# Mutating a nanobody against acyl carrier protein

The nanobody covers a largely helical, acidic surface of an acyl carrier protein from Bacillota, taking in several exposed hydrophobic side chains and the neighbouring loops.

Target sequence: MTEEVILEKIIALIKKQRSRIDFDITEKTALKDDLGVDSIELVEFVINIEDEFGIDIPDEDVDGMVSMGDMLNYLVKRLNQS

Starting nanobody: EVQVVESGGGLVQPGGSLRLSCAASGFISPDVRILIAWYRQAPGNQHERVAIIFADIITIYPDSVKGRFTISRDNAKNTGYLQMNSLKSEDTAVYYCARIDIDRTTHERTDYWGQGTQVTVSS

This is the structural model for those sequences.
Amino acid sequence: MTEEVILEKIIALIKKQRSRIDFDITEKTALKDDLGVDSIELVEFVINIEDEFGIDIPDEDVDGMVSMGDMLNYLVKRLNQS
Amino acid sequence: EVQVVESGGGLVQPGGSLRLSCAASGFISPDVRILIAWYRQAPGNQHERVAIIFADIITIYPDSVKGRFTISRDNAKNTGYLQMNSLKSEDTAVYYCARIDIDRTTHERTDYWGQGTQVTVSS
């Protein structure tokens, strides 16, 4: 699965989870400060990512994700290692 | 059933510190993501969330306590902690720990509350 396809799927999930996005989502978008203002919403987003890609993301791996680029790079690695 | 018990409250002078503990026990489903949160309630007020942690380092605080309170957790002990520094009289409240489980399959949220621990900040 290519980086572009993975990014497209991530953006679609964010738009589905939030009723309104008033800014462009890019690799620099902060997962916590821009998207996950509430920790519970961030957890729901992570669960939605796991569902979409059929993977299990350990809490320690989530700790390392600051931006959309971090999430994207993580998913590219996880989905191409198997 | 998960049970939650707080400890560590007490009386402290302004500028002092306290460390609260939140011990969870009972059956814990492997199919949930877990958050630990601390809330407080002073008489006549609604509950205010003062800290929440997901994973080991993803934390959020309201401006009223930011820089003074630190939440952490020890998954091996099923225990969360709230370190409260530079305490002010307005921090006087009953502090409640909540364990929040979000089911990875159904997305259903279940909250487990302790009975609370009193924190009094008085000169």

Numbering is sequential along each chain, with no antibody scheme applied. All structures and binding effects here are computed, and only experiments could confirm them.

## 1. T59→Y

The predicted annotation for T59→Y is affinity-neutral. This CDR2 threonine makes a backbone hydrogen bond to target K32, while tyrosine only grazes target K32 and S39. Binder I60 also loses its packing against target S39. The larger side chain finds little to hold, and the starting sequence remains the working design.

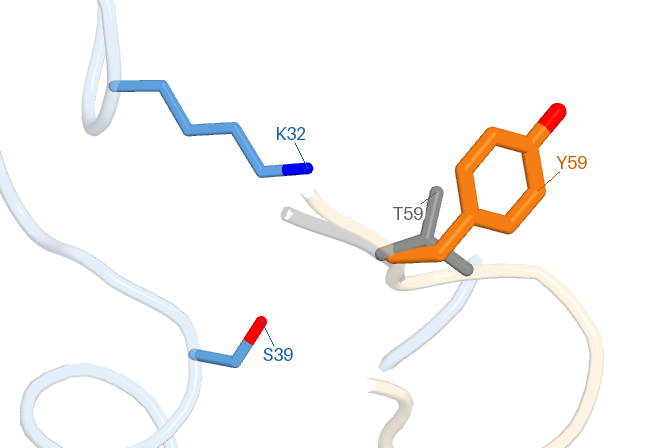
T59→Y beside target K32 and S39, with the old side chain gray, the new one orange and target residues blue. Here and below, any dashes link polar atoms that lie close in one sampled model; some don't hold up in repeat predictions, and the text doesn't count them.

## 2. I58→E

The I58→E mutant is predicted to bind about equally well. This CDR2 position trades packing against target L42, V62 and D63 for a backbone hydrogen bond to target K32. Its neighbours gain some contacts and lose others, so the changes may cancel. The mutation is not kept.

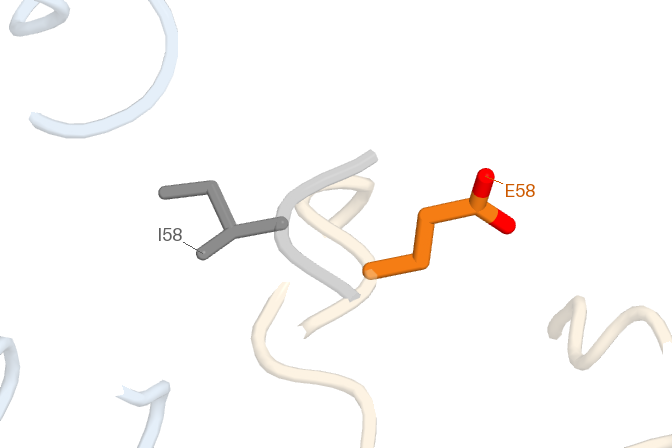
I58→E, with the old binder laid onto the new pose and no target residue near enough to draw.

## 3. R33→K

With R33→K, the binder is expected to grip the target better. In CDR1, both side chains lie against target V43 and I47, form salt bridges with target E50 and D59, and hydrogen-bond to the backbone of target I57. A positive tip on a hydrocarbon stalk suits this spot, but the matching contacts don't explain lysine's advantage. K33 joins the working design.

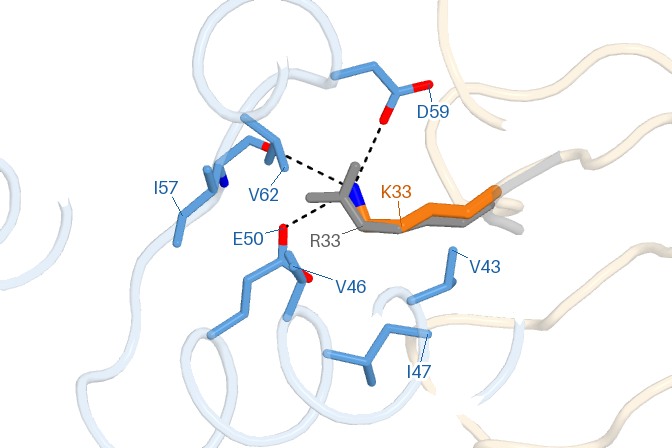
R33→K among target V43, V46, I47, E50, I57, D59 and V62.

## 4. T59→Y with K33 present

The predicted affinity class for T59→Y is now improved. Threonine has no stable target contact in this background, whereas tyrosine rests against target K32 and D38. Nearby, binder I57 picks up target L42 and V62, while binder I58 and I60 each lose a contact.

Y59 is carried forward. The same mutation was neutral before R33→K, which shows how an outcome can depend on a residue in another loop.

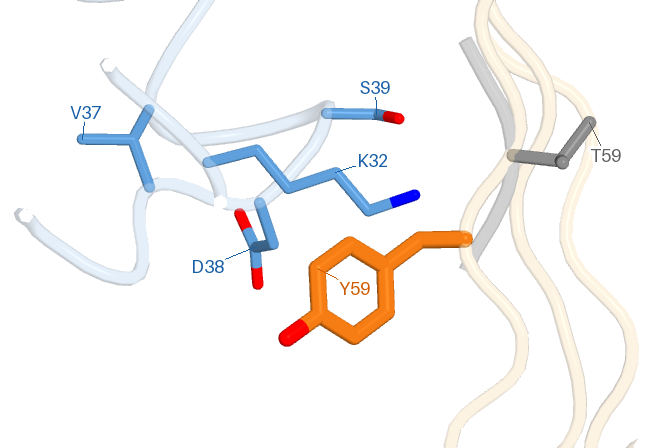
T59→Y with target K32, V37, D38 and S39.

## 5. H107→S

The H107→S mutant's modelled affinity is far lower than the working design's. The CDR3 histidine covers target I47 and hydrogen-bonds to target D51. Serine, probably too short for either job, just brushes target I47 and N48. Binder R104 also comes off target I47. H107 stays.

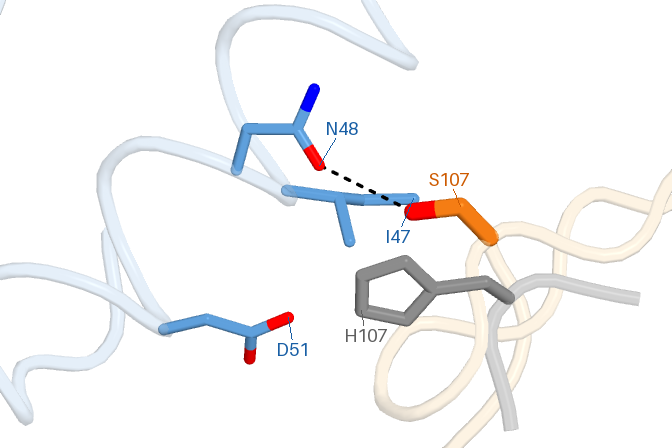
H107→S near target I47, N48 and D51.

## 6. I102→F

I102→F seems to diminish predicted affinity. The CDR3 isoleucine sits on target V43 and I47, and phenylalanine adds target I40 and E44 to those. However, binder Y61 loses its packing against target D38. The bulkier ring may shift how the binder sits, outweighing the extra local contact. I102 is retained.

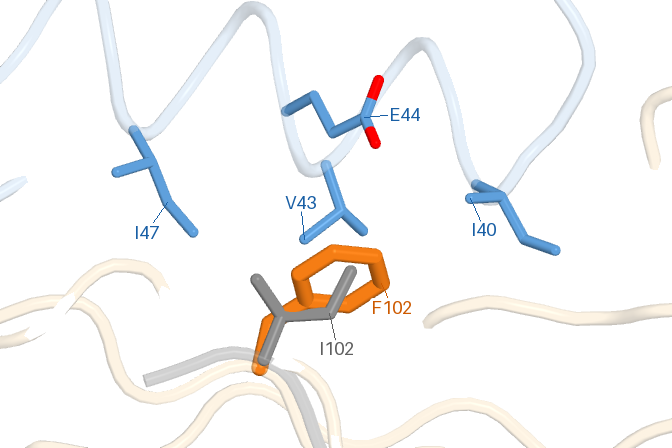
I102→F against target I40, V43, E44 and I47.

## 7. D56→G and I58→E

The computed annotation for D56→G with I58→E is affinity-enhancing. Binder D56 touches target D63 and makes a backbone hydrogen bond to it, but this puts two negative charges close together. Glycine gives up most of that contact along with the repulsion. Binder E58 keeps the backbone hydrogen bond that I58 now makes to target K32 and adds a salt bridge to it. Binder I57 gains a backbone hydrogen bond to target S39.

Better charge matching is a plausible explanation, though neither mutation is tested alone in this background. Both are kept.

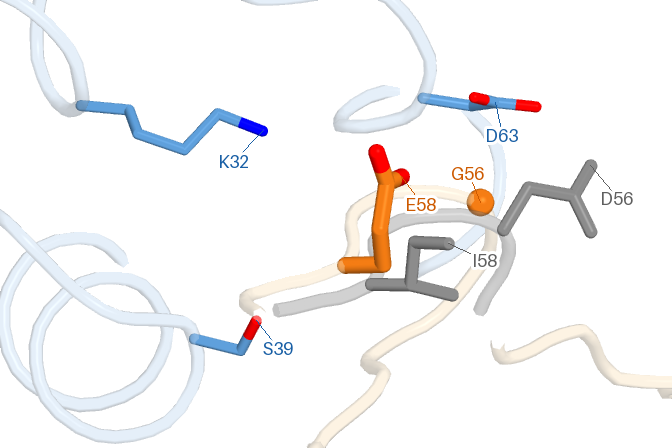
D56→G and I58→E with target K32, S39 and D63.

## 8. E58→P

The E58→P mutant probably binds about equally well, according to the prediction. Proline preserves the backbone hydrogen bond to target K32 but cannot form the salt bridge, suggesting that the bridge is dispensable here. The working design keeps E58.

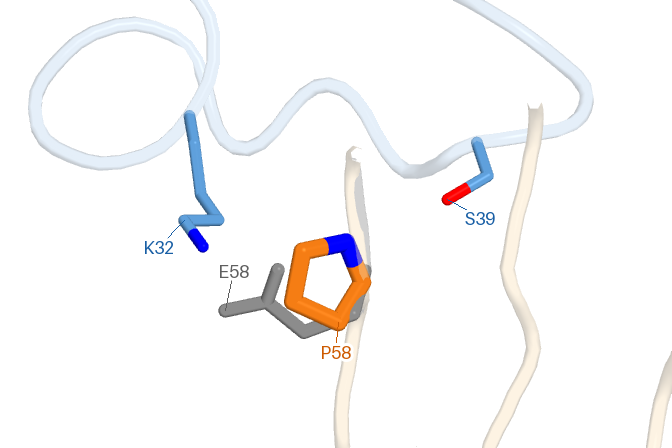
E58→P beside target K32 and S39.

## 9. R104→F and R109→A

With R104→F and R109→A, the binder's predicted grip is far worse. In CDR3, R104 packs against target I47 and D56 and forms salt bridges with target E50 and D56, while binder R109 hardly reaches target I40. Losing the bridges is a likely cause, but the mutant cannot be placed reliably and the two effects can't be separated. Both arginines stay.

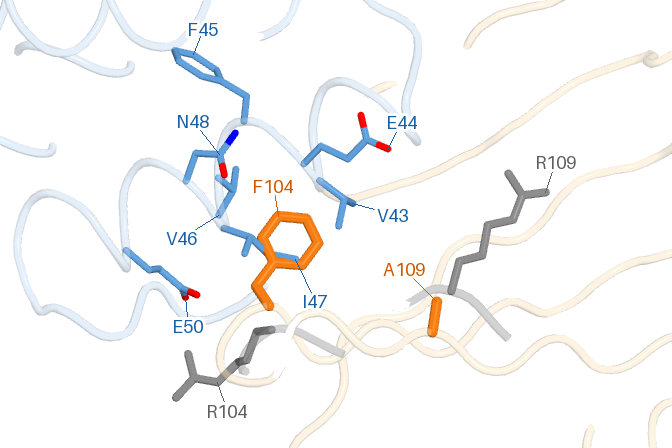
R104→F and R109→A laid onto the earlier design's pose, with target V43 through N48 and E50.

## 10. Y59→E

The computed affinity class for Y59→E is compromised. Tyrosine lies across target K32, V37 and D38, whereas glutamate finds no lasting contact. Binder Y61 loses its hydrogen bond and packing with target D38, and binder I57 loses its bond to target S39. An acid is presumably a poor substitute for a ring beside an aspartate, and the mutation is dropped.

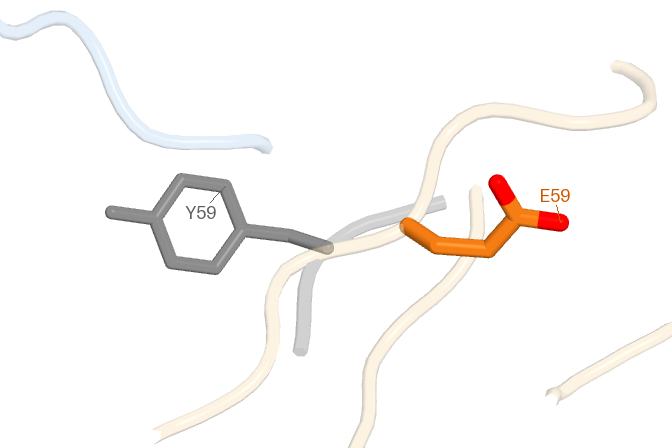
Y59→E, with the old binder laid onto the new pose and no target residue within drawing distance.

## 11. E58→P and Y59→T

For E58→P with Y59→T, predicted affinity is lower than the working design's. The salt bridge to target K32 goes, threonine only skims the surface, and binder Y61 releases target D38. New packing by binder F54 and I60 apparently doesn't compensate. Since proline alone was neutral, the missing tyrosine is the likelier cause. Neither mutation is kept.

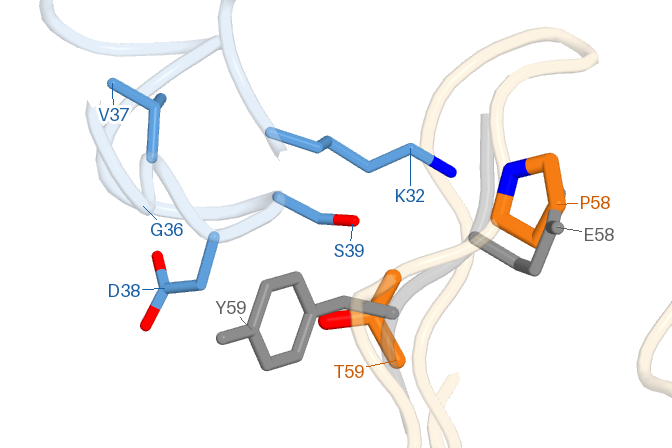
E58→P and Y59→T with target K32 and G36 through S39.

## 12. Y59→F and R109→F

Y59→F with R109→F seems to diminish computed affinity. Binder F59 holds target K32 and D38 but exchanges target V37 for S39 and L42, while binder F109 settles on target I40. Meanwhile, binder E58 loses its salt bridge and binder I57 leaves target D63. The tyrosine hydroxyl may help position CDR2, although either mutation could be responsible. Both are dropped.

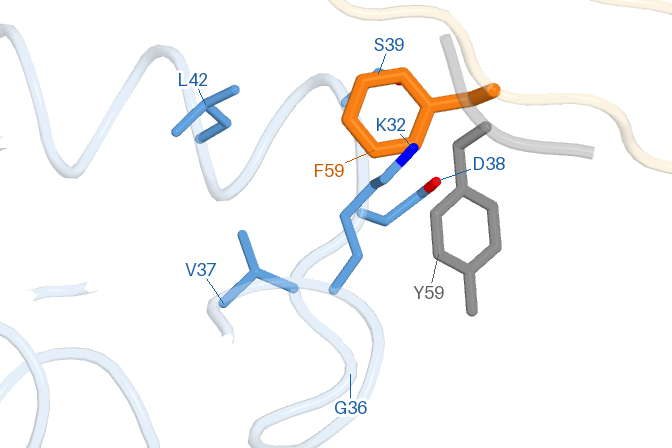
Y59→F with target K32, G36 through S39, and L42.

## 13. F54→M and Y59→E

The predicted annotation for F54→M with Y59→E is strongly affinity-reducing. In CDR2, F54 spans target V43, D59 and V62, and methionine fails to hold the last of these. Binder E59 again makes little contact, and binder Y61 again loses target D38. The drop exceeds that for Y59→E alone, suggesting that the F54 ring contributes too. The working design is unchanged.

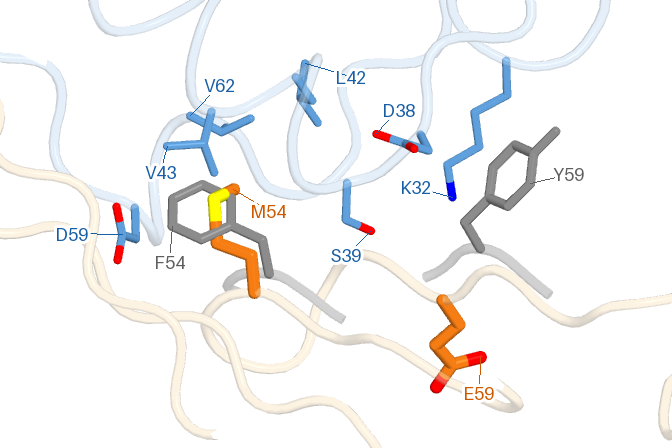
F54→M and Y59→E with target K32, D38, S39, L42, V43, D59 and V62.

## 14. Y59→T and D103→S

The mutant carrying Y59→T and D103→S is expected to bind worse. Threonine gives up the ring's packing, binder Y61 disengages from target D38, and the binder's E58 salt bridge disappears. CDR3 position 103 only grazes target I47 either way, which points tentatively to Y59→T. Neither is carried forward.

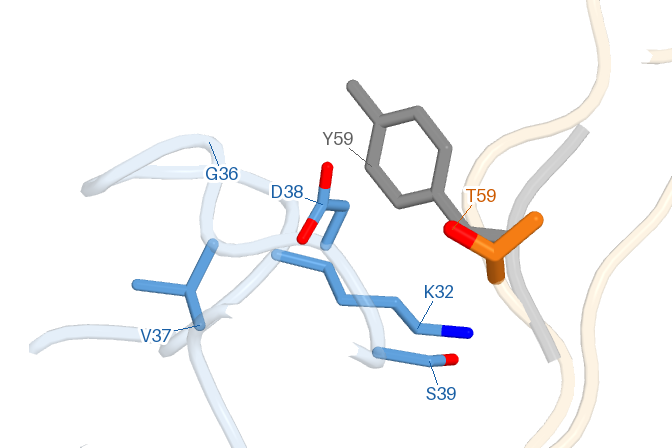
Y59→T beside target K32 and G36 through S39.

## 15. F54→R

With F54→R, the modelled grip on the target is far worse. Phenylalanine's packing against target V43, D59 and V62 gives way to a complex too uncertain to read contacts from. A charged group probably fits poorly between two valines, even with an aspartate nearby. F54 stays.

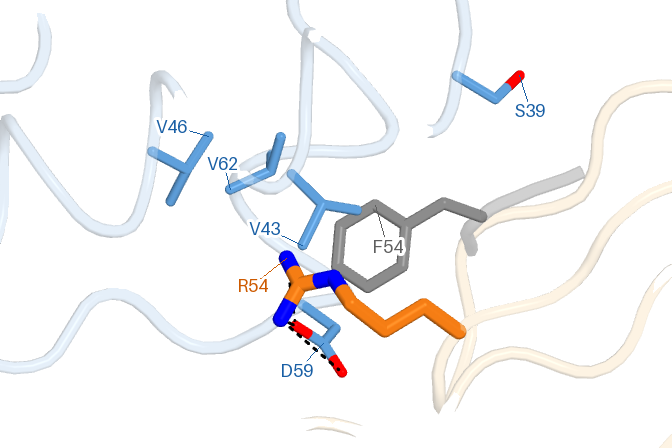
F54→R with target S39, V43, V46, D59 and V62.

## 16. F54→L and R104→K

The predicted affinity class for F54→L with R104→K is severely compromised. Leucine loses target V62, while lysine keeps both salt bridges but no longer packs against target D56. Binder K33 also loses its links to target E50 and the target I57 backbone, and binder I57 loses its bond to target S39. Two conservative swaps seem to unsettle much of the interface together, and both are discarded.

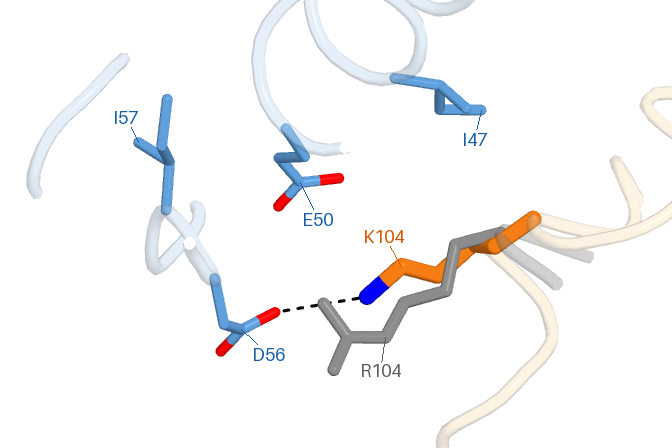
R104→K with target I47, E50, D56 and I57.

## 17. F54→L and Y59→F

For F54→L with Y59→F, computed affinity is far lower than the working design's. Leucine again misses target V62, and binder F59 again moves from target V37 toward S39 and L42. Binder I57, E58 and Y61 each lose a polar contact. Every mutant replacing F54 fares far worse, suggesting that hydrophobicity alone is insufficient there, though leucine is never tested by itself. Both original rings stay.

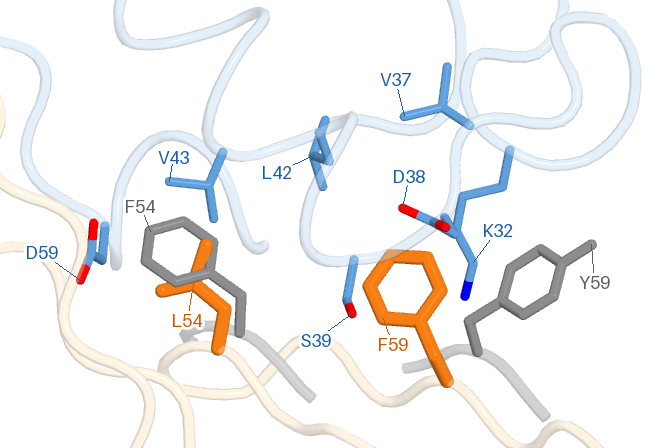
F54→L and Y59→F with target K32, V37, D38, S39, L42, V43 and D59.

## 18. A55→Y and I57→S

A55→Y with I57→S seems to enhance predicted affinity. In CDR2, alanine touches only target D59, while tyrosine extends over target D59, E60 and D63. Serine sheds isoleucine's packing against target L42, V62 and D63 but keeps the backbone hydrogen bond to target S39. The uncharged, polar-tipped ring may cover this acidic edge well, but the gain belongs to the pair. Both are kept.

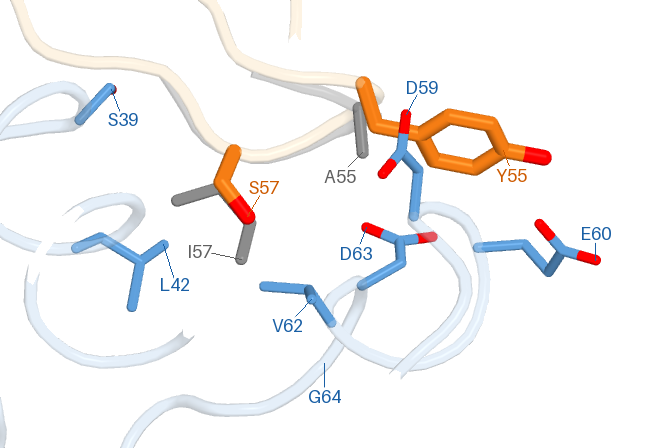
A55→Y and I57→S with target S39, L42, D59, E60, V62, D63 and G64.

## What this target wants from a binder

The best design overall combines R33→K, A55→Y, D56→G, I57→S, I58→E and T59→Y, and is predicted to bind far better than the start.

Final nanobody: EVQVVESGGGLVQPGGSLRLSCAASGFISPDVKILIAWYRQAPGNQHERVAIIFYGSEYIYPDSVKGRFTISRDNAKNTGYLQMNSLKSEDTAVYYCARIDIDRTTHERTDYWGQGTQVTVSS

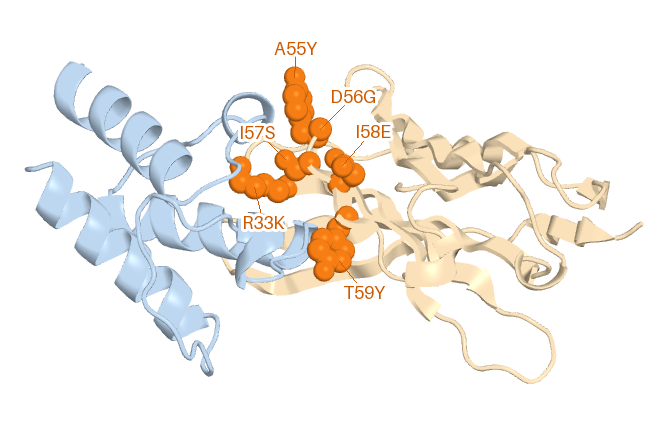
The final complex, with the target pale blue, the binder pale orange and side chains that differ from the start as orange spheres.

The predictions favor covering target V43, I47 and V62 with well-fitted hydrophobic groups while pairing the surrounding acids with positive charges or hydrogen bond donors. On the binder, that means phenylalanine at 54, isoleucine at 102, lysine at 33, histidine at 107 and probably arginine at 104.

Near target K32 and D38, they favor binder Y59, with binder Y61 engaged alongside it. Near target D63, they favor binder Y55, G56 and S57, although each arrived as part of a pair. Binder position 58 is more forgiving, accepting glutamate or proline with its backbone hydrogen bond intact.

The predictions argue against replacing the binder's F54 or Y59, shrinking H107 to serine, or enlarging I102 to phenylalanine. More tentatively, they also disfavor removing the charge at binder position 104 or placing an acid beside target D63.